User: The target is a cyclic nucleotide-binding domain-containing protein from Nitrososphaerota.

Target sequence: MGEIGEVMHLARSGRLIVKLSSEARPGEILVDASGKRVGKIAELIGPVKAPYASVIPMTDRTAKLVGAKVFSAGMAKPARRQRR

Starting antibody Fv, with heavy (HC) and light (LC) chains each numbered sequentially: VH: EVQLQQSGPELVQPGASVKISCKTSGYTFTDDYMHWVKQSHGKSLEWIGGIDPEDGETSYKQSFKDKATLTVDKSSSTAYMELNSLTSEDSAVYYCATESFIYWGQGTLVTVSA VL: DILLTQSPAILSVSPGERVSFSCRASQSVDENLHWFQQRINGSPRLLIEYVDILGSGIPSRFSGSGSGTDFTLTINSVESEDIADYYCQQYILGIATFGSGTKLEIK

Co-folded model of the target and the binder:
């Protein structure tokens, strides 16, 4: 799993705002360090050099995610959907 | 094979309380939020509330805040819902369900007699 | 509170027909919209989560679409085992709401 960034806060819309430390794409599934589902990237926001992701949560524990590191599950899942 | 096994049917008198159990297996109990849902005969599903088994933190739909009490017992991997001050409007099937409502219990029929 | 309105209340179709279920939210629920099937005397069963993600073990004849406030569940070719009630559901910030339901009947 590749580290994507850190959850900064929960927006009023219910979206998680993630500060990105790696390249990420809309539709990518994010997990926490234990592999539990966190959410799906809906859109990228912010400056090109300091991007954030707006993430649709896929867990009920959203408030407890603030400060958590998030990782790409797309790397674990694309083995069956990549250009192979 | 995740399983949520609920306690059996209850026939109770008005004004009484009932406590429904939801025993879980096949996953780590404290990893997932537990939800409770009411379904009156011929009606839609109604969310009651949920509980985080790790620390016991609860949330409730406002209309159930004074009706339902959610608890857990980590040692037995069991969630509970207590309904108080029962009336005929509380007669329903009650379900427990895991986080994201992926797995559901079989339902517990509560009948409040006249 | 967010209200989910399903229409119609009853759908009556022939086997093999394509059918669509409508769910409208009173305000945007983003992609936090899920679909459940409930057969008579059964517990609800997750069909579709997050608008268009097929639940585990769910046949590919089921699909979902929509965004924001207007969502659709589709069965491409209805089978007799699909006789059931169908509910949409949303949850945001730990609060869940179910729709009014649509009953599917086979002629």
């Amino acid at each position: 799993m590749g580290e994507i960034g850190e959850v900064m806060h929960l927006a009023r819309s219910g979206r998680l705002i993630v500060k990105l430390s790696s390249e990420a794409r809309p539709g990518e599934i994010l997990v926490d360090a234990s592999g539990k589902r966190v959410g799906k990237i809906a859109e990228l926001i912010g400056p090109v050099k300091a991007p954030y992701a707006s993430v649709i949560p896929m867990t009920d524990r959203t408030a407890k995610l603030v400060g958590a590191k998030v990782f790409s599950a797309g790397m674990a899942k694309p083995a069956r959907r990549q250009r192979r | 094979e995740v399983q949520l096994q609920q306690s059996g049917p209850e026939l109770v008198q008005p004004g009484a309380s009932v406590k429904i159990s939801c025993k879980t297996s096949g996953y780590t109990f404290t990893d997932d939020y537990m939800h409770w849902v009411k379904q009156s005969h011929g009606k839609s599903l109604e969310w009651i509330g949920g509980i985080d088994p790790e620390d016991g933190e609860t949330s409730y739909k406002q209309s159930f805040k004074d009706k339902a009490t959610l608890t857990v017992d980590k040692s037995s991997s069991t969630a509970y819902m207590e309904l108080n001050s029962l009336t005929s409007e509380d007669s329903a099937v009650y379900y427990c369900a895991t986080e994201s409502f992926i797995y559901w219990g079989q339902g517990t029929l509560v009948t409040v007699s006249a | 509170d967010i209200l989910l309105t399903q229409s119609p209340a009853i759908l009556s179709v022939s086997p093999g027909e394509r059918v669509s279920f409508s769910c409208r939210a009173s305000q945007s629920v983003d992609e936090n919209l899920h679909w459940f099937q409930q057969r008579i005397n059964g517990s609800p069963r997750l069909l579709i989560e997050y608008v268009d993600i097929l639940g585990s073990g769910i046949p590919s004849r089921f699909s979902g679409s929509g965004s924001g406030t207007d969502f659709t569940l589709t069965i491409n070719s209805v089978e007799s085992e699909d006789i059931a009630d169908y509910y949409c559901q949303q949850y945001i910030l730990g609060i869940a709401t179910f729709g009014s339901g649509t009953k599917l009947e086979i002629k």

All structures and binding effects here are computed predictions, not measurements. What does HC His35 to Phe do?

Reply: Predicted affinity falls sharply. This CDR-H1 histidine hydrogen-bonds to target Asp60, which phenylalanine cannot do. That may explain the loss, though the mutant cannot be placed reliably on the target.

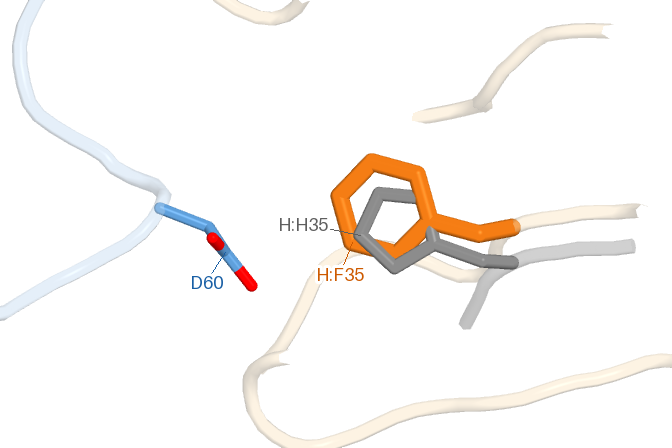
HC His35 to Phe near target Asp60, with the old side chain gray, the new one orange and the target blue. Here and below, any dashes link polar atoms that lie close in one sampled model; only those that persist from model to model count as bonds in the text.

User: And LC Tyr91 to Leu?

Reply: The modelled interface improves greatly, making this the current lead. The CDR-L3 tyrosine only grazes target Asp60, whereas leucine nestles against it. The antibody shifts: HC Tyr33 and HC Asp52 settle against target Arg61, and the HC Ser100 backbone hydrogen-bonds to target Asp60. The smaller side chain seems to allow a closer fit, outweighing the salt bridges lost from HC Asp52 and HC Asp55 to target Lys64.

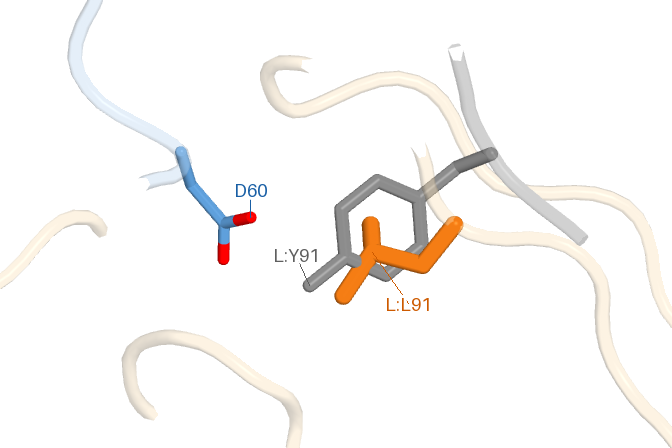
LC Tyr91 to Leu beside target Asp60.

User: What about HC Asp32 to Leu?

Reply: It is far inferior to the current lead by the score. The CDR-H1 aspartate forms a salt bridge with target Lys36, while uncharged leucine merely brushes target Arg61. The pose moves and HC Glu54 loses its bridge to that arginine, probably compounding the damage.

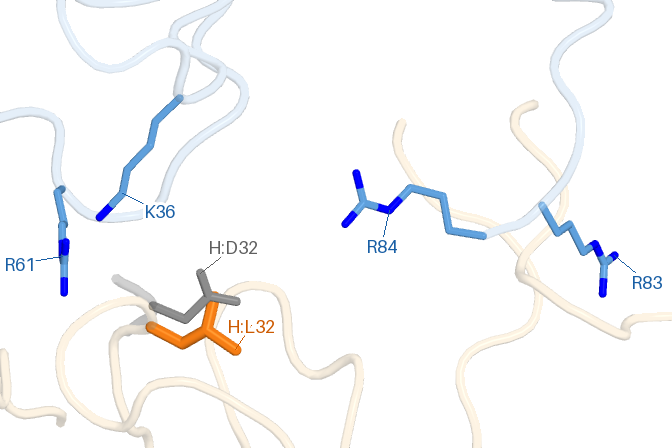
HC Asp32 to Leu with target Lys36, Arg61, Arg83 and Arg84.

User: How does LC Ser56 to Val fare?

Reply: Predicted affinity falls. Serine, in CDR-L2, has a glancing contact with target Arg80, and valine has no lasting partner. So small a difference does not readily explain the decline.

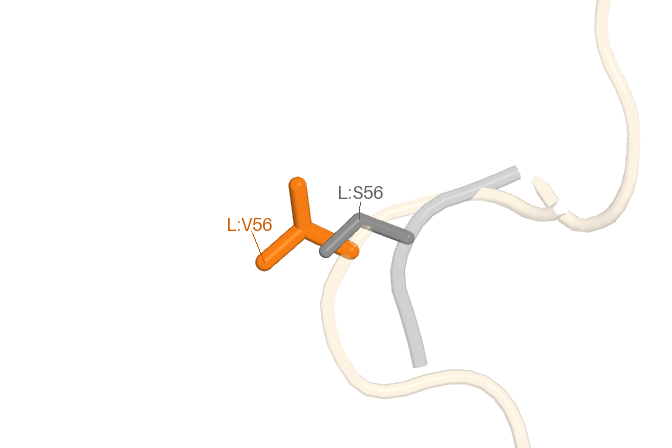
The site of LC Ser56 to Val.

User: What happens with HC Asp31 to Ser?

Reply: Predicted affinity rises, and the mutation joins LC Leu91 in the current lead. Either residue at this CDR-H1 position hydrogen-bonds to target Arg61 through its backbone, so that bond needs no acidic side chain. HC Ile102 loses its packing against target Arg80, and the contacts leave the gain unexplained.

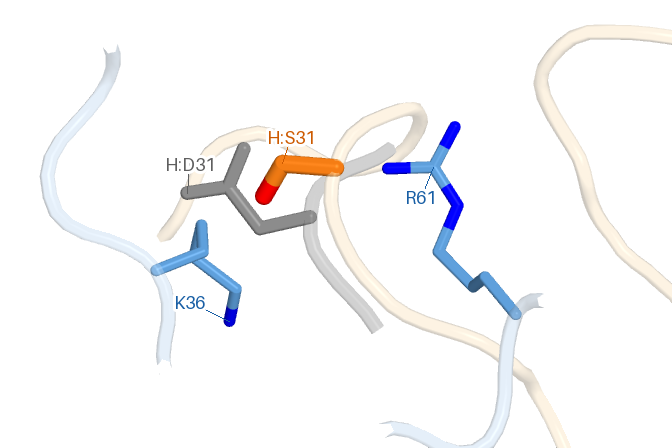
HC Asp31 to Ser with target Lys36 and Arg61.

User: And next door, HC Thr30 to Gln?

Reply: Predicted affinity is essentially unchanged, so threonine stays. Its backbone hydrogen bond to target Arg61 gives way to a faint contact, suggesting that this particular bond contributes little.

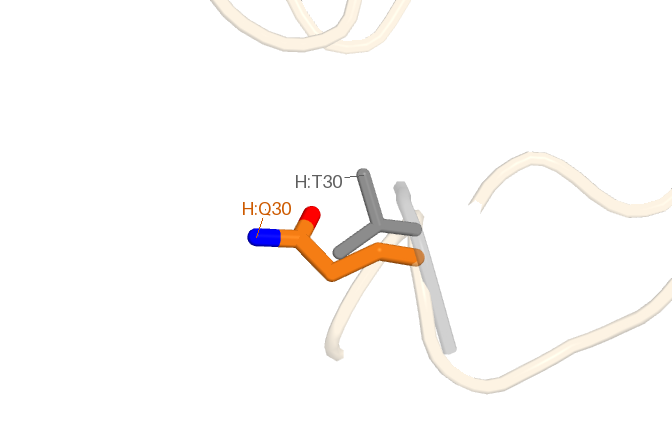
The site of HC Thr30 to Gln.

User: What does LC Asp30 to Asn do?

Reply: The modelled interface deteriorates badly. The CDR-L1 aspartate pairs with target Arg15, but asparagine only skims target Ser13. Neighbouring LC Glu31 also loses its salt bridge to target Lys40. Since the amide is nearly the same size as the acid, charge is probably what matters.

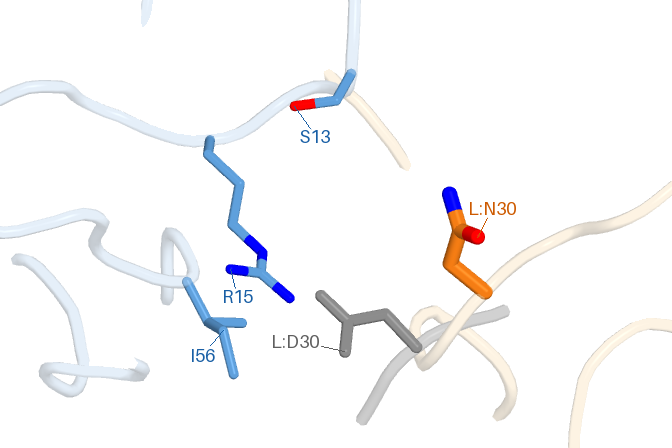
LC Asp30 to Asn with target Ser13, Arg15 and Ile56.

User: How about LC Gly94 to Gln?

Reply: Predicted affinity falls steeply. The CDR-L3 glycine lightly contacts target Thr59 and Asp60, and glutamine makes only loose contacts from target Asp60 through Ala63. LC Tyr50, LC Ile92 and LC Leu93 lose their packing against target Ile56, Gly14 and Pro57, respectively. The loop may need glycine's small size or backbone freedom.

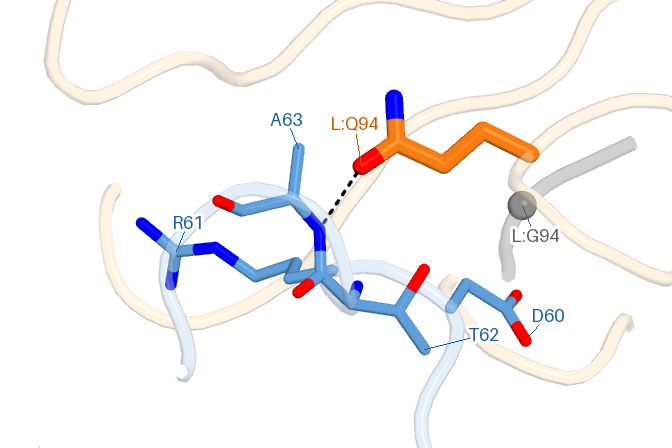
LC Gly94 to Gln with target Asp60, Arg61, Thr62 and Ala63.

User: And LC Glu49 to Arg?

Reply: By the score, this mutant is much inferior. Although a framework residue, the glutamate forms a salt bridge with target Arg37. The new arginine finds no stable partner, plausibly because like charges repel, and LC Tyr50 loses its hydrogen bond to the backbone of target Pro57.

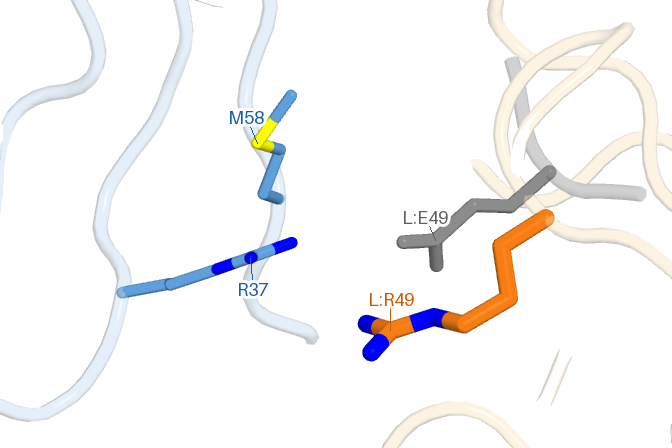
LC Glu49 to Arg with target Arg37 and Met58.

User: What comes of LC Leu91 to Asp?

Reply: There is a large fall in predicted affinity, and no dependable binding arrangement emerges. Leucine rests against target Asp60, so aspartate would presumably replace that packing with two negative charges side by side.

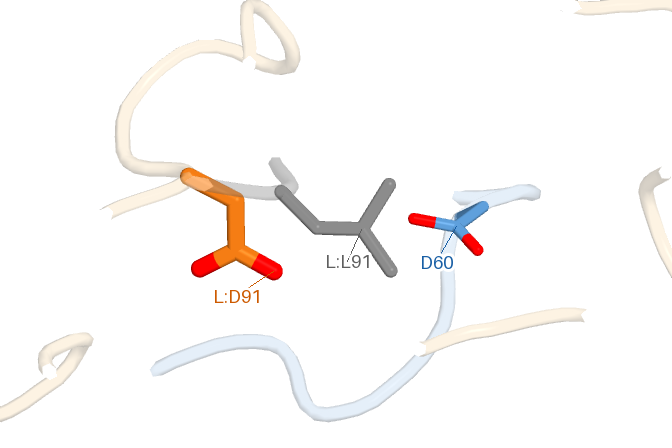
LC Leu91 to Asp beside target Asp60.

User: What about HC Tyr33 to Arg?

Reply: The modelled interface deteriorates severely. Both side chains lie against target Asp60 and Arg61, but with arginine, HC His35 and HC Asp52 lose their respective packing against those residues. The aromatic ring may support its neighbours in a way that a flexible, charged chain cannot.

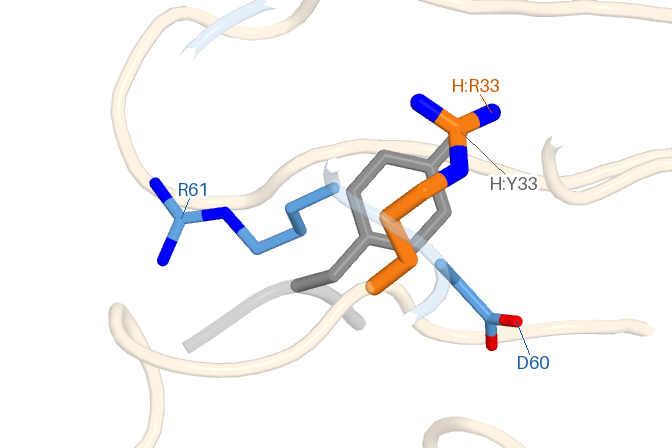
HC Tyr33 to Arg with target Asp60 and Arg61.

User: How does LC Ile92 to Pro turn out?

Reply: It is far inferior by the score. Isoleucine sits against target Gly14, whereas proline keeps no consistent contact and may distort CDR-L3, since LC Leu93 also loses its packing against target Pro57. Salt bridges form between the CDR-H2 acids and target Lys64 but do not compensate.

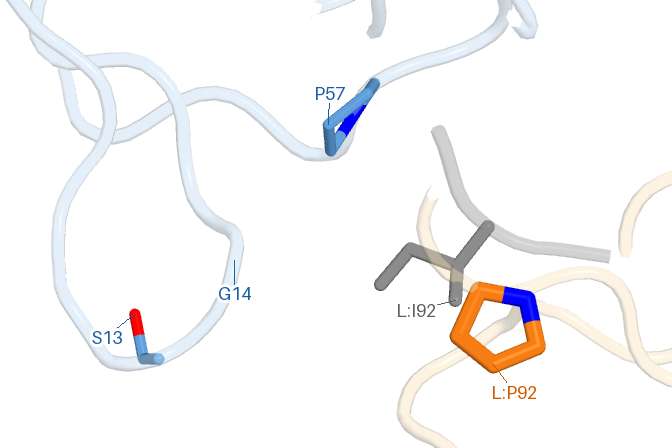
LC Ile92 to Pro with target Ser13, Gly14 and Pro57.

User: And HC Glu99 to Ile?

Reply: Predicted affinity falls a long way, and the complex cannot be modelled with confidence. This CDR-H3 glutamate lies near the like charge of target Asp60, yet it hydrogen-bonds to that residue's backbone and to target Thr59. Isoleucine's side chain can make neither bond, which likely costs more than relieving the repulsion gains.

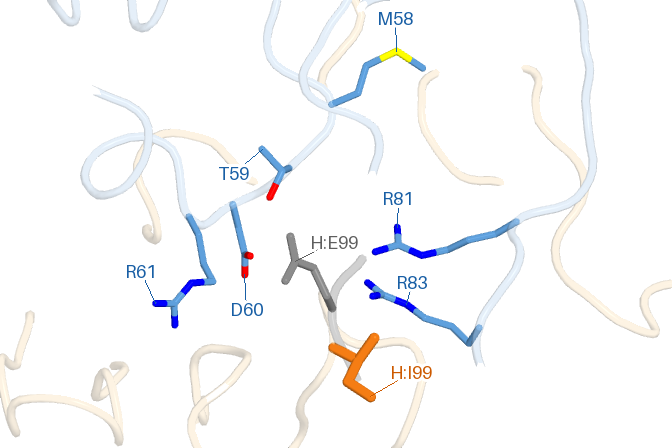
HC Glu99 to Ile with target residues including Thr59, Asp60 and Arg61.

User: What does LC Leu91 to Arg give?

Reply: A mutant inferior to the current lead by the score. Arginine trades leucine's packing for a salt bridge with target Asp60, while LC Ile92 and LC Leu93 lose their fit against target Gly14 and Pro57. Taken with tyrosine and aspartate, this suggests that a compact, nonpolar shape suits the position better than even a complementary charge.

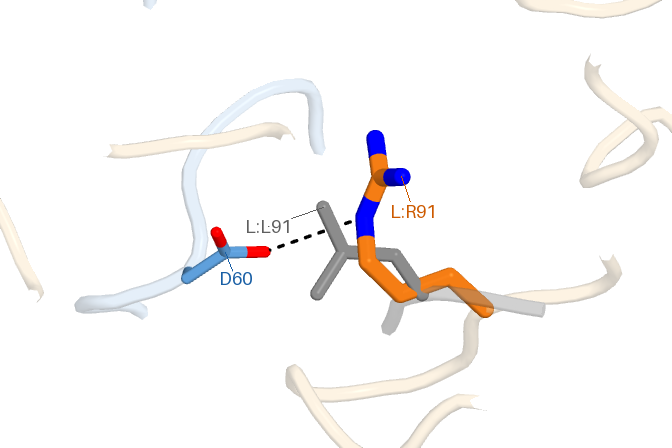
LC Leu91 to Arg beside target Asp60.

User: How about LC Asp52 to Thr?

Reply: The two are about level by the score, and aspartate is kept. From CDR-L2 it just reaches target Pro78, Ala79 and Arg80, while threonine makes no persistent contact. These marginal contacts appear dispensable.

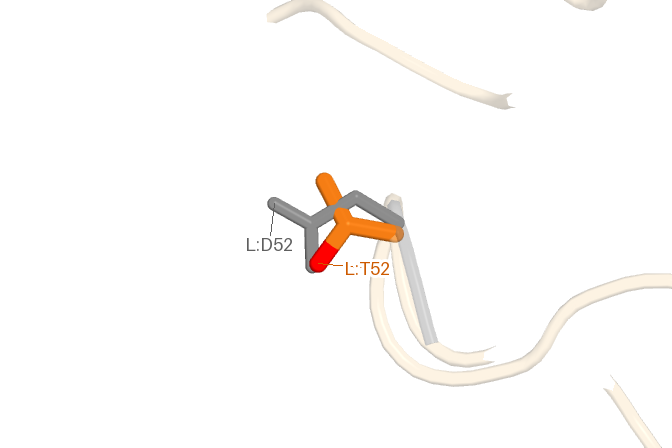
LC Asp52 to Thr, with the earlier binder overlaid on the new pose.

User: And LC Leu93 to Tyr?

Reply: The modelled interface deteriorates. Leucine fits against target Leu10, Pro57 and Thr62. Tyrosine keeps those contacts, adds target Gly14 and hydrogen-bonds to the backbones of target Ala11 and Arg15. However, LC Glu31 loses its salt bridge to target Lys40, so accommodating the larger ring may cost more than the new bonds return.

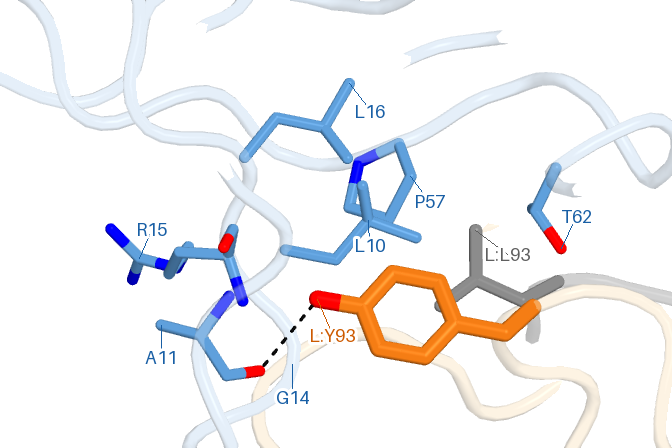
LC Leu93 to Tyr with target residues including Leu10, Ala11, Gly14, Arg15, Pro57 and Thr62.

User: Which design is best overall?

Reply: The one combining LC Tyr91 to Leu with HC Asp31 to Ser. It is far superior to the start by the score, and its interface is predicted with confidence.

Final sequence: VH: EVQLQQSGPELVQPGASVKISCKTSGYTFTSDYMHWVKQSHGKSLEWIGGIDPEDGETSYKQSFKDKATLTVDKSSSTAYMELNSLTSEDSAVYYCATESFIYWGQGTLVTVSA VL: DILLTQSPAILSVSPGERVSFSCRASQSVDENLHWFQQRINGSPRLLIEYVDILGSGIPSRFSGSGSGTDFTLTINSVESEDIADYYCQQLILGIATFGSGTKLEIK

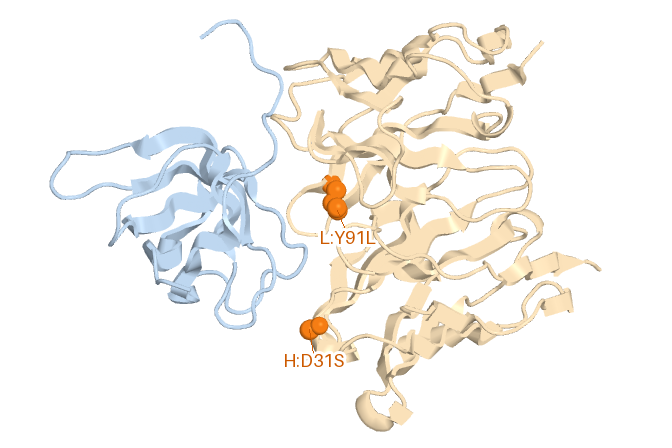
The whole final complex, with the target pale blue, the binder pale orange, and the side chains of LC Leu91 and HC Ser31 as orange spheres.

User: What does this target want from a binder?

Reply: The predictions favor a close fit around target Asp60 and Arg61, with hydrogen bonds from HC His35 and HC Glu99, an aromatic ring at HC Tyr33 and a compact hydrophobe at LC Leu91. Around that centre, they favor acids facing basic residues: HC Asp32 for target Lys36, LC Asp30 for target Arg15 and LC Glu49 for target Arg37. Not every charge pair helps equally, as bridges to target Lys64 reappear in many inferior mutants.

In CDR-L3, the models prefer aliphatic LC Ile92 and LC Leu93 followed by the small LC Gly94. They also prefer serine to aspartate at HC position 31 and to valine at LC position 56, while HC Thr30 and LC Asp52 tolerate the mutations tried. They argue against removing the key acids, replacing the central hydrogen-bonding residues with hydrophobes, or adding bulk, charge or proline to CDR-L3.